# Fitting an antibody Fv to a ubiquitin Mut7-C domain-containing protein

The most distinctive residue of this site has no side chain: it is the last glycine of a tail ending in two glycines. The target, a bacterial ubiquitin Mut7-C domain-containing protein, also offered helices and strands with exposed hydrophobic residues. All structures and binding effects described here were predicted by computer, and none was measured.

Target sequence: MALPKKSQRTQSMIVEIKISFPLRQYIPSSVRRLEGGKWDIPKGTKVLKMVEMLGLTEEKSKSLLLLVNGHHVDRERVLDDGDCLHVFPLISGG

Starting design: VH: QVQLVQSGAEVKKTGSSVKVSCKASGYNINHLDIHWVRQAPGQALEWMGHFLIFLDVTKYNDKFKGRVTLTVDRSMSTAYMELSSLRSEDTAMYYCKTAKLFSDYWGQGTMVTVSS VL: DIVMTQSPDSLAVSLGERATINCKSSQSLYDSENNVNYLTWYQQKPGQPPKLLIYWASNLASGVPDRFSGSGSGTDFTLTISSLQAEDVAVYYCQNYFTGPITFGQGTKVEIK

The predicted pose of the binder on its target:
């Protein structure tokens, strides 16, 4: 069977979201976590979109520390397949 | 830079209440997490609770058995801590604090003296 | 509640020598999903509010001299001052921020011998 030409139009990727334990207690229970914290999302998805999927507005996201693969990122960072987004609060625990 | 300025020292009698203010400037208070920590003279630090303003959530240290109330006046950019049913052991320096981007910001402290 | 226990309660160190402060938590502060230990170190000088030194067990806060370092994981943590300076005379506190109420160690007073 020849490869369908239409398969090239739909591109997705797997990313992980890992919410820090202290912040997790404040995230609504209705926010569904996939097994292992992985999400199947369109290629080209930005970090801000992932934060919005947690039920957080862009304004509220300014109170979060966002790391991709251990590095600080801004909200406009485009995610790559296999990226891991870590979400921490900017809490005085430090 | 965030600045936290607290109200002045208070002298109170046992059984009364105290309300300490903490005015935030240099940043939008709606994005902050304001913690309240006290320290009795010569003693260790003690966490009282916090108002996670950006999520509109409060959490208290149960040690105080509901004597602490944390509120925020967003229009005045001011957080408040009220401690009721004061006891002599509540004599302490009271601090508000927050953090931003791995920096720490503390109010100057408010001395509350409770006399019997 | 997580109990934080520091040792020693006080210590005297000669100027320029190493000071070591230990902190033990009654339960693990390690978040395996985020690879972070929720352990904070504060410095407090007389008449001043506490000052953040170390966050997440080993990360230096902004403006803190590099003679300060933090190490450890899980339940056992260490603050080290590699070469004690006169301005380092203070009380040092560890703090948990993991689950339940935030709690502090009892403090360790550091003096010059």
């Amino acid at each position: 069977m020849a490869l369908p030409k239409k398969s090239q139009r739909t591109q997705s990727m797997i990313v992980e979201i890992k919410i820090s334990f202290p912040l997790r207690q404040y995230i609504p229970s209705s926010v569904r976590r996939l097994e292992g914290g992985k999400w199947d999302i369109p290629k080209g998805t930005k970090v801000l979109k992932m934060v919005e999927m947690l039920g957080l507005t862009e304004e509220k996201s300014k109170s979060l520390l966002l790391l991709v693969n251990g590095h600080h990122v801004d909200r406009e960072r485009v995610l790559d397949d296999g990226d891991c987004l870590h979400v921490f609060p900017l809490i005085s625990g430090g | 830079q965030v600045q936290l300025v607290q109200s002045g020292a208070e002298v109170k009698k046992t059984g009364s209440s105290v309300k300490v203010s903490c005015k935030a400037s240099g940043y939008n208070i709606n994005h902050l997490d304001i913690h309240w920590v006290r320290q009795a003279p010569g003693q260790a630090l003690e966490w009282m609770g916090h108002f996670l303003i950006f999520l509109d959530v409060t959490k208290y240290n149960d040690k105080f058995k509901g004597r602490v109330t944390l509120t925020v006046d967003r229009s005045m950019s001011t957080a408040y801590m009220e401690l009721s049913s004061l006891r002599s052991e509540d004599t302490a320096m009271y601090y508000c604090k927050t953090a931003k981007l791995f920096s720490d910001y503390w109010g100057q402290g408010t001395m509350v003296t409770v006399s019997s | 509640d997580i109990v934080m226990t520091q040792s020693p309660d006080s210590l005297a160190v000669s100027l320029g020598e190493r000071a070591t402060i230990n902190c033990k938590s009654s339960q693990s502060l390690y978040d395996s999903e985020n690879n972070v230990n929720y352990l904070t170190w504060y410095q407090q000088k007389p008449g001043q509010p506490p000052k953040l030194l170390i966050y997440w067990a080993s990360n230096l806060a902004s403006g803190v001299p590099d003679r300060f370092s933090g190490s450890g994981s899980g339940t056992d943590f260490t603050l080290t001052i590699s070469s004690l300076q006169a301005e380092d005379v203070a009380v040092y506190y560890c703090q948990n921020y993991f689950t339940g109420p935030i709690t502090f160690g009892q403090g360790t007073k550091v003096e010059i011998k």

Numbering runs sequentially along each chain, without a standard antibody scheme. Binder residues are labelled VH or VL, and unlabelled residues belong to the target.

In the starting model, the VH CDR-H2 loop lay against Y26, S63 and L64, while VL loops covered F21, P22, L65 and F88. Both chains touched the tail, which runs from L90 to G94. Each mutant was made from the best design so far and compared with it.

## VL Y55->S + Y97->L

This pair was predicted to diminish binding greatly and was dropped. VL Y97, in CDR-L3, had rested against P22 and G93, whereas the framework residue VL Y55 had no steady contact. The mutant could not be placed confidently on the target. Losing the ring beside P22 is a plausible cause, since aromatics pack well on proline, but either mutation could have been responsible.

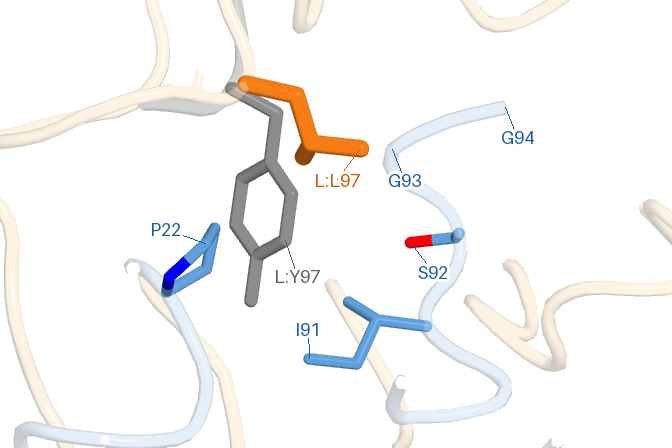
VL Y97->L is overlaid on the earlier pose near P22 and I91 to G94, with the old side chain gray, the new one orange and target residues blue. Here and below, any dashes link polar atoms that lie close in one sampled model; a bond that most other predictions lack is treated as absent in the text.

## VH H35->Y

With VH H35->Y, predicted affinity fell sharply, so the histidine stayed. This CDR-H1 residue had made no steady target contact, yet the mutant had no reliable docking pose. Lost contacts cannot explain that. The larger ring may have crowded the tail or disturbed the packing between VH and VL.

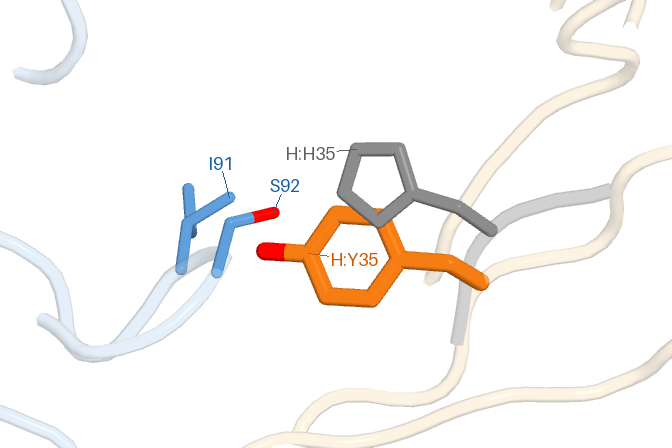
VH H35->Y is shown with target residues I91 and S92.

## VH F54->W

The tryptophan mutant was a better predicted binder and became the best design so far. In CDR-H2, VH F54 had touched only S63 and L64. VH W54 kept both, reached L23, K60 and P89, and hydrogen-bonded to the I91 backbone. The broader indole probably filled this largely nonpolar patch more completely, while also supplying a hydrogen-bond donor that phenylalanine lacks.

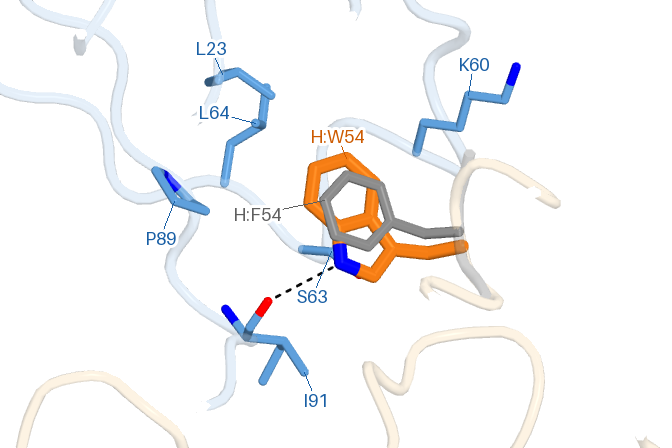
VH F54->W is shown among L23, K60, S63, L64, P89 and I91.

## VH L55->F

Enlarging the next residue was expected to hurt badly, and the leucine was retained. VH L55 had packed against Y26 and K60. Phenylalanine kept K60 but traded Y26 for L56 and L64, and neighbouring VH W54 lost P89. Contacts gained elsewhere did not compensate. This position probably depended on the shape of leucine as well as its hydrophobicity.

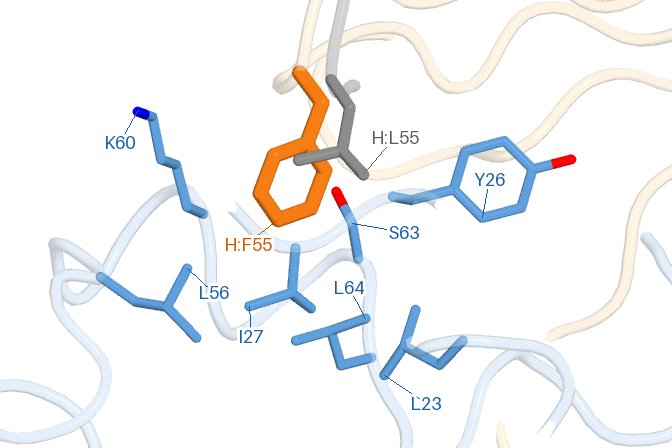
VH L55->F is shown with L23, Y26, I27, L56, K60, S63 and L64.

## VH L52->S + A99->R + F102->G + VL D31->I

This mutant was far inferior by the score and was discarded, with no credible pose to inspect. Previously, VH L52 had touched Y26, VH A99 had made a backbone hydrogen bond with S92, and VH F102 had grazed L65. VL D31 had packed on F21 and hydrogen-bonded to its backbone. Isoleucine cannot make such a side-chain bond, and arginine may have crowded the tail, but the effects could not be separated.

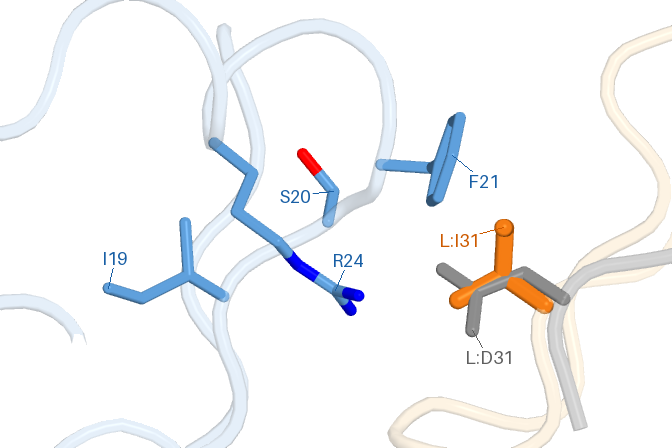
VL D31->I is overlaid on the earlier pose beside I19, S20, F21 and R24.

## VH L55->W + L101->I + VL Y97->F + T99->I

Predicted affinity dropped steeply, and none of these mutations was kept. The originals had covered much of the site: VH L55 on Y26 and K60, VH L101 on L65 and the L90 backbone, VL Y97 on P22 and G94, and VL T99 on F21. The new complex was too uncertain to interpret. Tryptophan at VH 55 is one suspect, given the result with phenylalanine there.

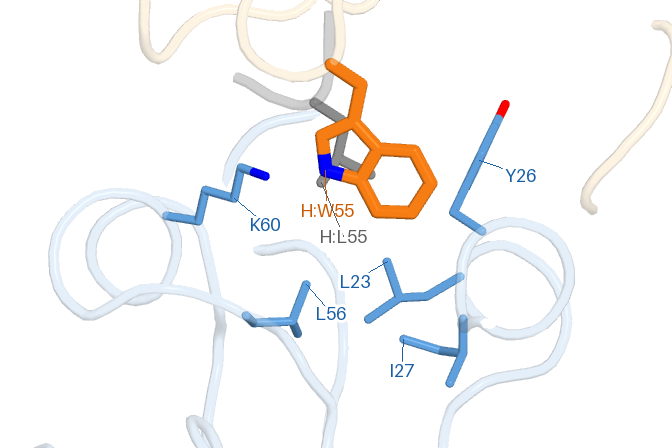
VH L55->W is overlaid on the earlier pose with L23, Y26, I27, L56 and K60.

## VH W54->F + T58->K + L101->Y + VL F98->L

The combination was a much poorer predicted binder and was set aside. Restoring VH F54 shrank its footprint to S63 and L64, which likely contributed, given the earlier single mutation. In CDR-H3, VH Y101 touched H72 in place of the leucine's contacts with L65 and the L90 backbone. VL L98 still packed against F21, and VH 58 made no steady contact in either form.

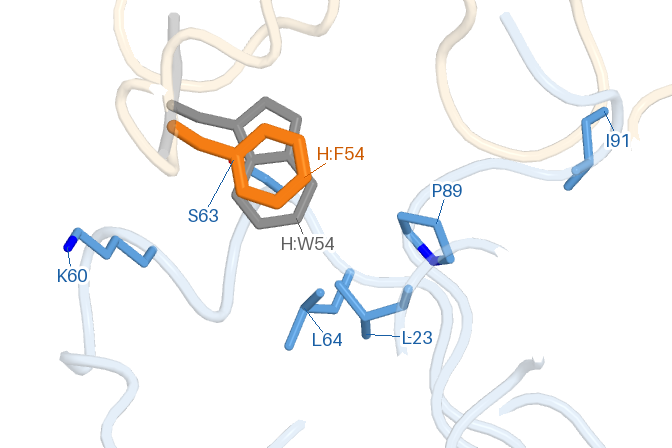
VH W54->F is shown among L23, K60, S63, L64, P89 and I91.

## VH L52->A + V57->I

These mutations left predicted binding essentially unchanged and were not adopted. Both original CDR-H2 residues had leaned on Y26. Alanine no longer reached it, while isoleucine maintained contact. Either VH L52 contributed little, or the extra carbon at VH 57 offset its loss.

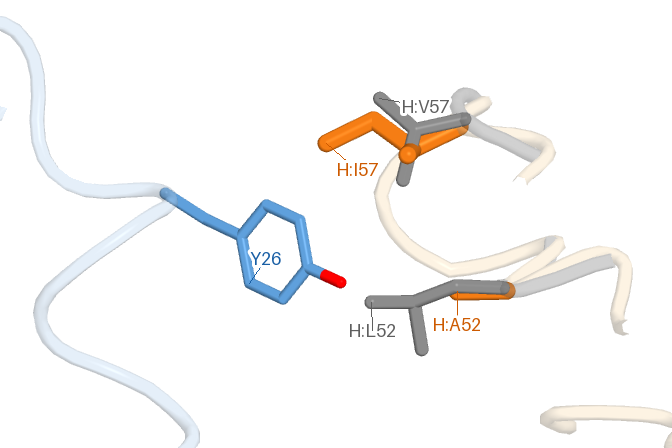
VH L52->A + V57->I is shown beside Y26.

## VH L32->F + VL V36->I + T40->A

This set was expected to hurt binding severely and went no further. VH L32 had only brushed I91, VL V36 had packed against F88, and VL T40 had hydrogen-bonded to the G94 backbone. No dependable pose emerged afterwards. Added bulk at the first two positions, or a smaller residue beside the tail, could each have spoiled the fit.

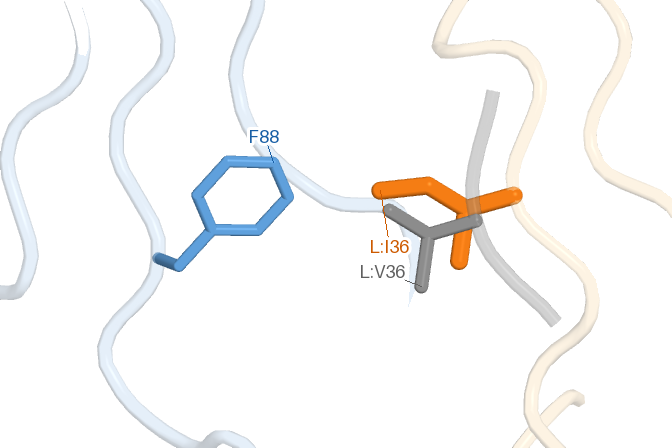
VL V36->I is shown next to F88.

## VH L52->F + L55->S + VL Y38->V + Y97->I

By the score, this mutant was greatly inferior, and it was rejected. The VH leucines had both touched Y26, and the VL tyrosines had both touched P22. VL Y38 had also packed against F21 and hydrogen-bonded to its backbone. The mutant's placement was unresolved, perhaps because both ends of this short target helix lost their usual partners at once.

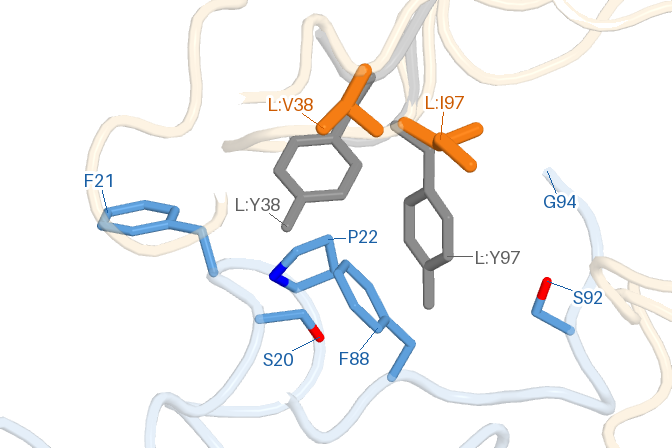
VL Y38->V + Y97->I is overlaid on the earlier pose with S20, F21, P22, F88, S92 and G94.

## VH D33->T + D104->E

Together these were predicted to boost binding, and both were carried forward. VH D33 had packed against I91 and S92, whereas threonine met G94. VH D104 had lacked a steady contact, but the longer glutamate hydrogen-bonded to S92. VH H35 and VH K97 gained hydrogen bonds to the tail backbone, and VH A99 packed against G94.

The tail seemed to have settled differently. Removing an acid near the chain's negatively charged end may have helped, as may the glutamate's reach, but neither mutation was tested alone.

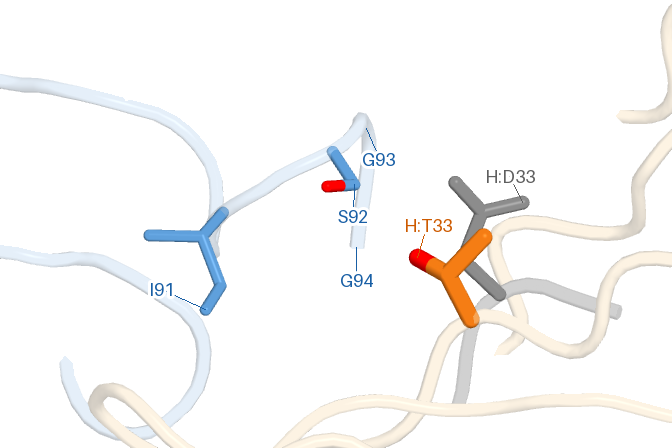
VH D33->T is shown with the tail residues I91, S92, G93 and G94.

## VH F102->Y + VL F98->L + P101->L

Predicted affinity rose, making this the best design so far. VH Y102 kept the phenylalanine's contacts with L65 and I91 but lost H72. VL L98 stayed against F21, and VL 101 had no steady contact before or after. Nearby, VL D31 gained a salt bridge with R24, VL Y38 hydrogen-bonded to the F21 backbone, and the VL T99 backbone bonded to Q25. The mutated residues' own contacts did not explain the gain, which may have come from a reseating of the VL loops.

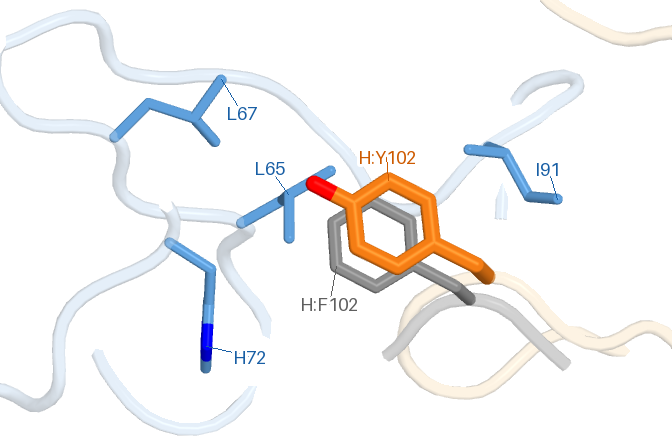
VH F102->Y is shown with L65, L67, H72 and I91.

## VH T33->D + W54->F + Y102->L + VL E33->D

The result was a far poorer predicted binder, which was not kept. VH D33 barely reached S92 and G93, where threonine had packed against G94. VH F54 retained only S63, giving up L23, K60 and L64. VH L102 preserved the L65 and I91 contacts, and VL D33 formed a salt bridge with R24 that the glutamate had lacked. The looser fit at VH 33 and VH 54 probably outweighed that addition.

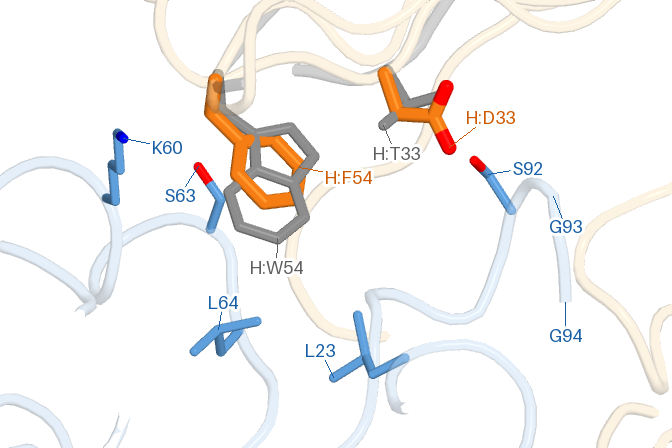
VH T33->D + W54->F is shown with L23, K60, S63, L64 and S92 to G94.

## VH L101->Y + Y102->V + VL Y30->L + T40->I

This mutant was superior by the score, and all its mutations were retained. VH Y101 touched H72, as leucine had by this stage, while VH V102 kept L65 but released I91. VL I40 packed against S92 in place of the threonine's hydrogen bond, and VL 30 still had no steady contact. VH T33 gained packing and a hydrogen bond at G93, and VH H35 switched from the G93 backbone to that of S92.

A better fit around the tail is a plausible explanation, though no single mutation can be credited. VH L101->Y had also appeared in a much poorer mutant, showing how little a combination reveals about each member.

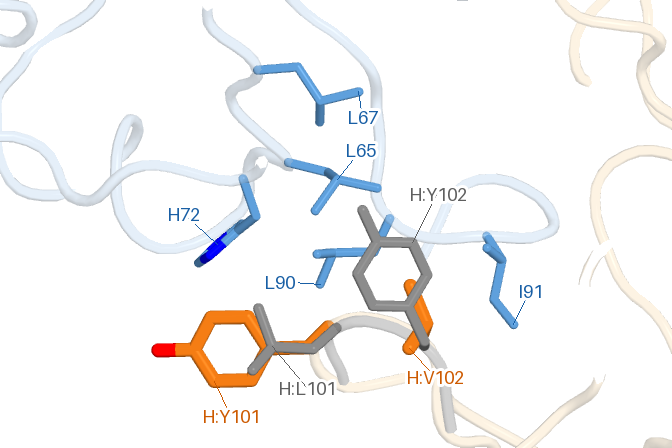
VH L101->Y + Y102->V is shown with L65, L67, H72, L90 and I91.

## VL E33->W + N34->Q

These CDR-L1 mutations were predicted to diminish binding substantially and were abandoned. VL E33 had formed a salt bridge with K18, whereas the tryptophan offered only a backbone hydrogen bond. VL Q34 kept the asparagine's contacts with K18, H86 and F88 and added S20, but its hydrogen bond to the backbone moved from I19 to K18. Far away, VH T33 lost G93 and VH V57 lost Y26, suggesting that the bulkier loop had shifted the whole Fv.

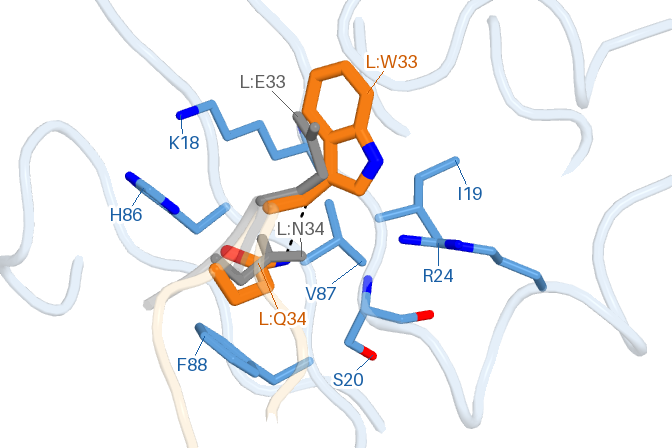
VL E33->W + N34->Q is shown with K18, I19, S20, R24, H86, V87 and F88.

## VH E104->Y

Tyrosine here was expected to hurt, so the glutamate remained. VH E104 had packed against I91 and hydrogen-bonded to S92. The tyrosine bonded to the S92 backbone and packed against S92 and G94, while VH T33 lost its hold on both glycines. The ring probably nudged the tail away from the threonine.

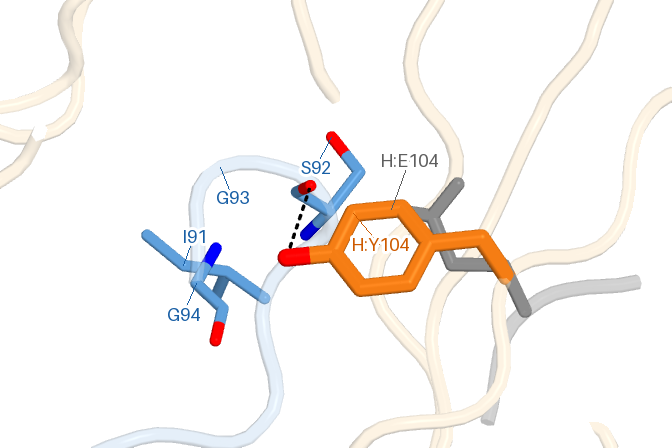
VH E104->Y is shown with I91, S92, G93 and G94.

## What the predictions favor for this target

The overall best design combined VH D33->T + F54->W + L101->Y + F102->V + D104->E with VL Y30->L + T40->I + F98->L + P101->L. It was a far better predicted binder than the start, with a confidently modelled interface.

Final design: VH: QVQLVQSGAEVKKTGSSVKVSCKASGYNINHLTIHWVRQAPGQALEWMGHFLIWLDVTKYNDKFKGRVTLTVDRSMSTAYMELSSLRSEDTAMYYCKTAKYVSEYWGQGTMVTVSS VL: DIVMTQSPDSLAVSLGERATINCKSSQSLLDSENNVNYLIWYQQKPGQPPKLLIYWASNLASGVPDRFSGSGSGTDFTLTISSLQAEDVAVYYCQNYLTGLITFGQGTKVEIK

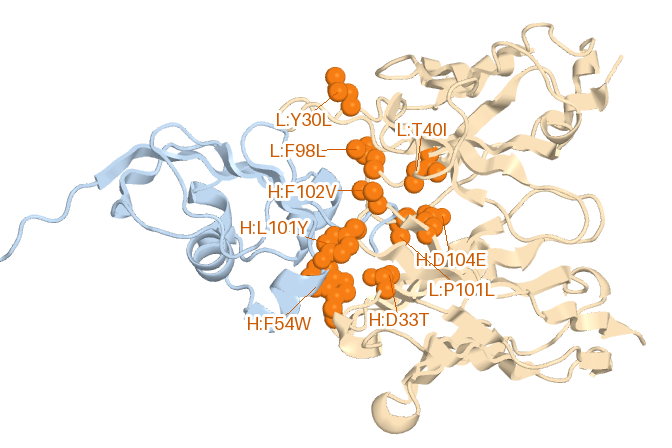
The final complex is shown with the target pale blue, the binder pale orange and side chains that differ from the start as orange spheres.

The predictions favor enclosing the tail with a mix of polar and nonpolar partners. VH T33, H35 and A99 held the glycines, VH E104 and VL Q95 hydrogen-bonded to S92, and VL L52, Y55 and Y97 packed against I91. Tyrosine is best avoided at VH 35 and VH 104.

On the helices, they favor tryptophan at VH 54 against L23, K60, S63 and L64, and leucine at VH 55 against Y26. Phenylalanine was poorer at both positions. On the strands, hydrophobic VL V36, Y38 and W56 covered F88, with VL W56 and VH V102 on L65. At the rim, the preferred design kept acidic VL D31 and E33 opposite R24 and K18, and compact VL N34 beside I19 and H86.

Adding bulk at VL 33 and VL 34 together was disfavored. Every mutant that replaced VL Y97 also lost its confident pose, although other mutations were always present, so keeping that tyrosine is the cautious choice.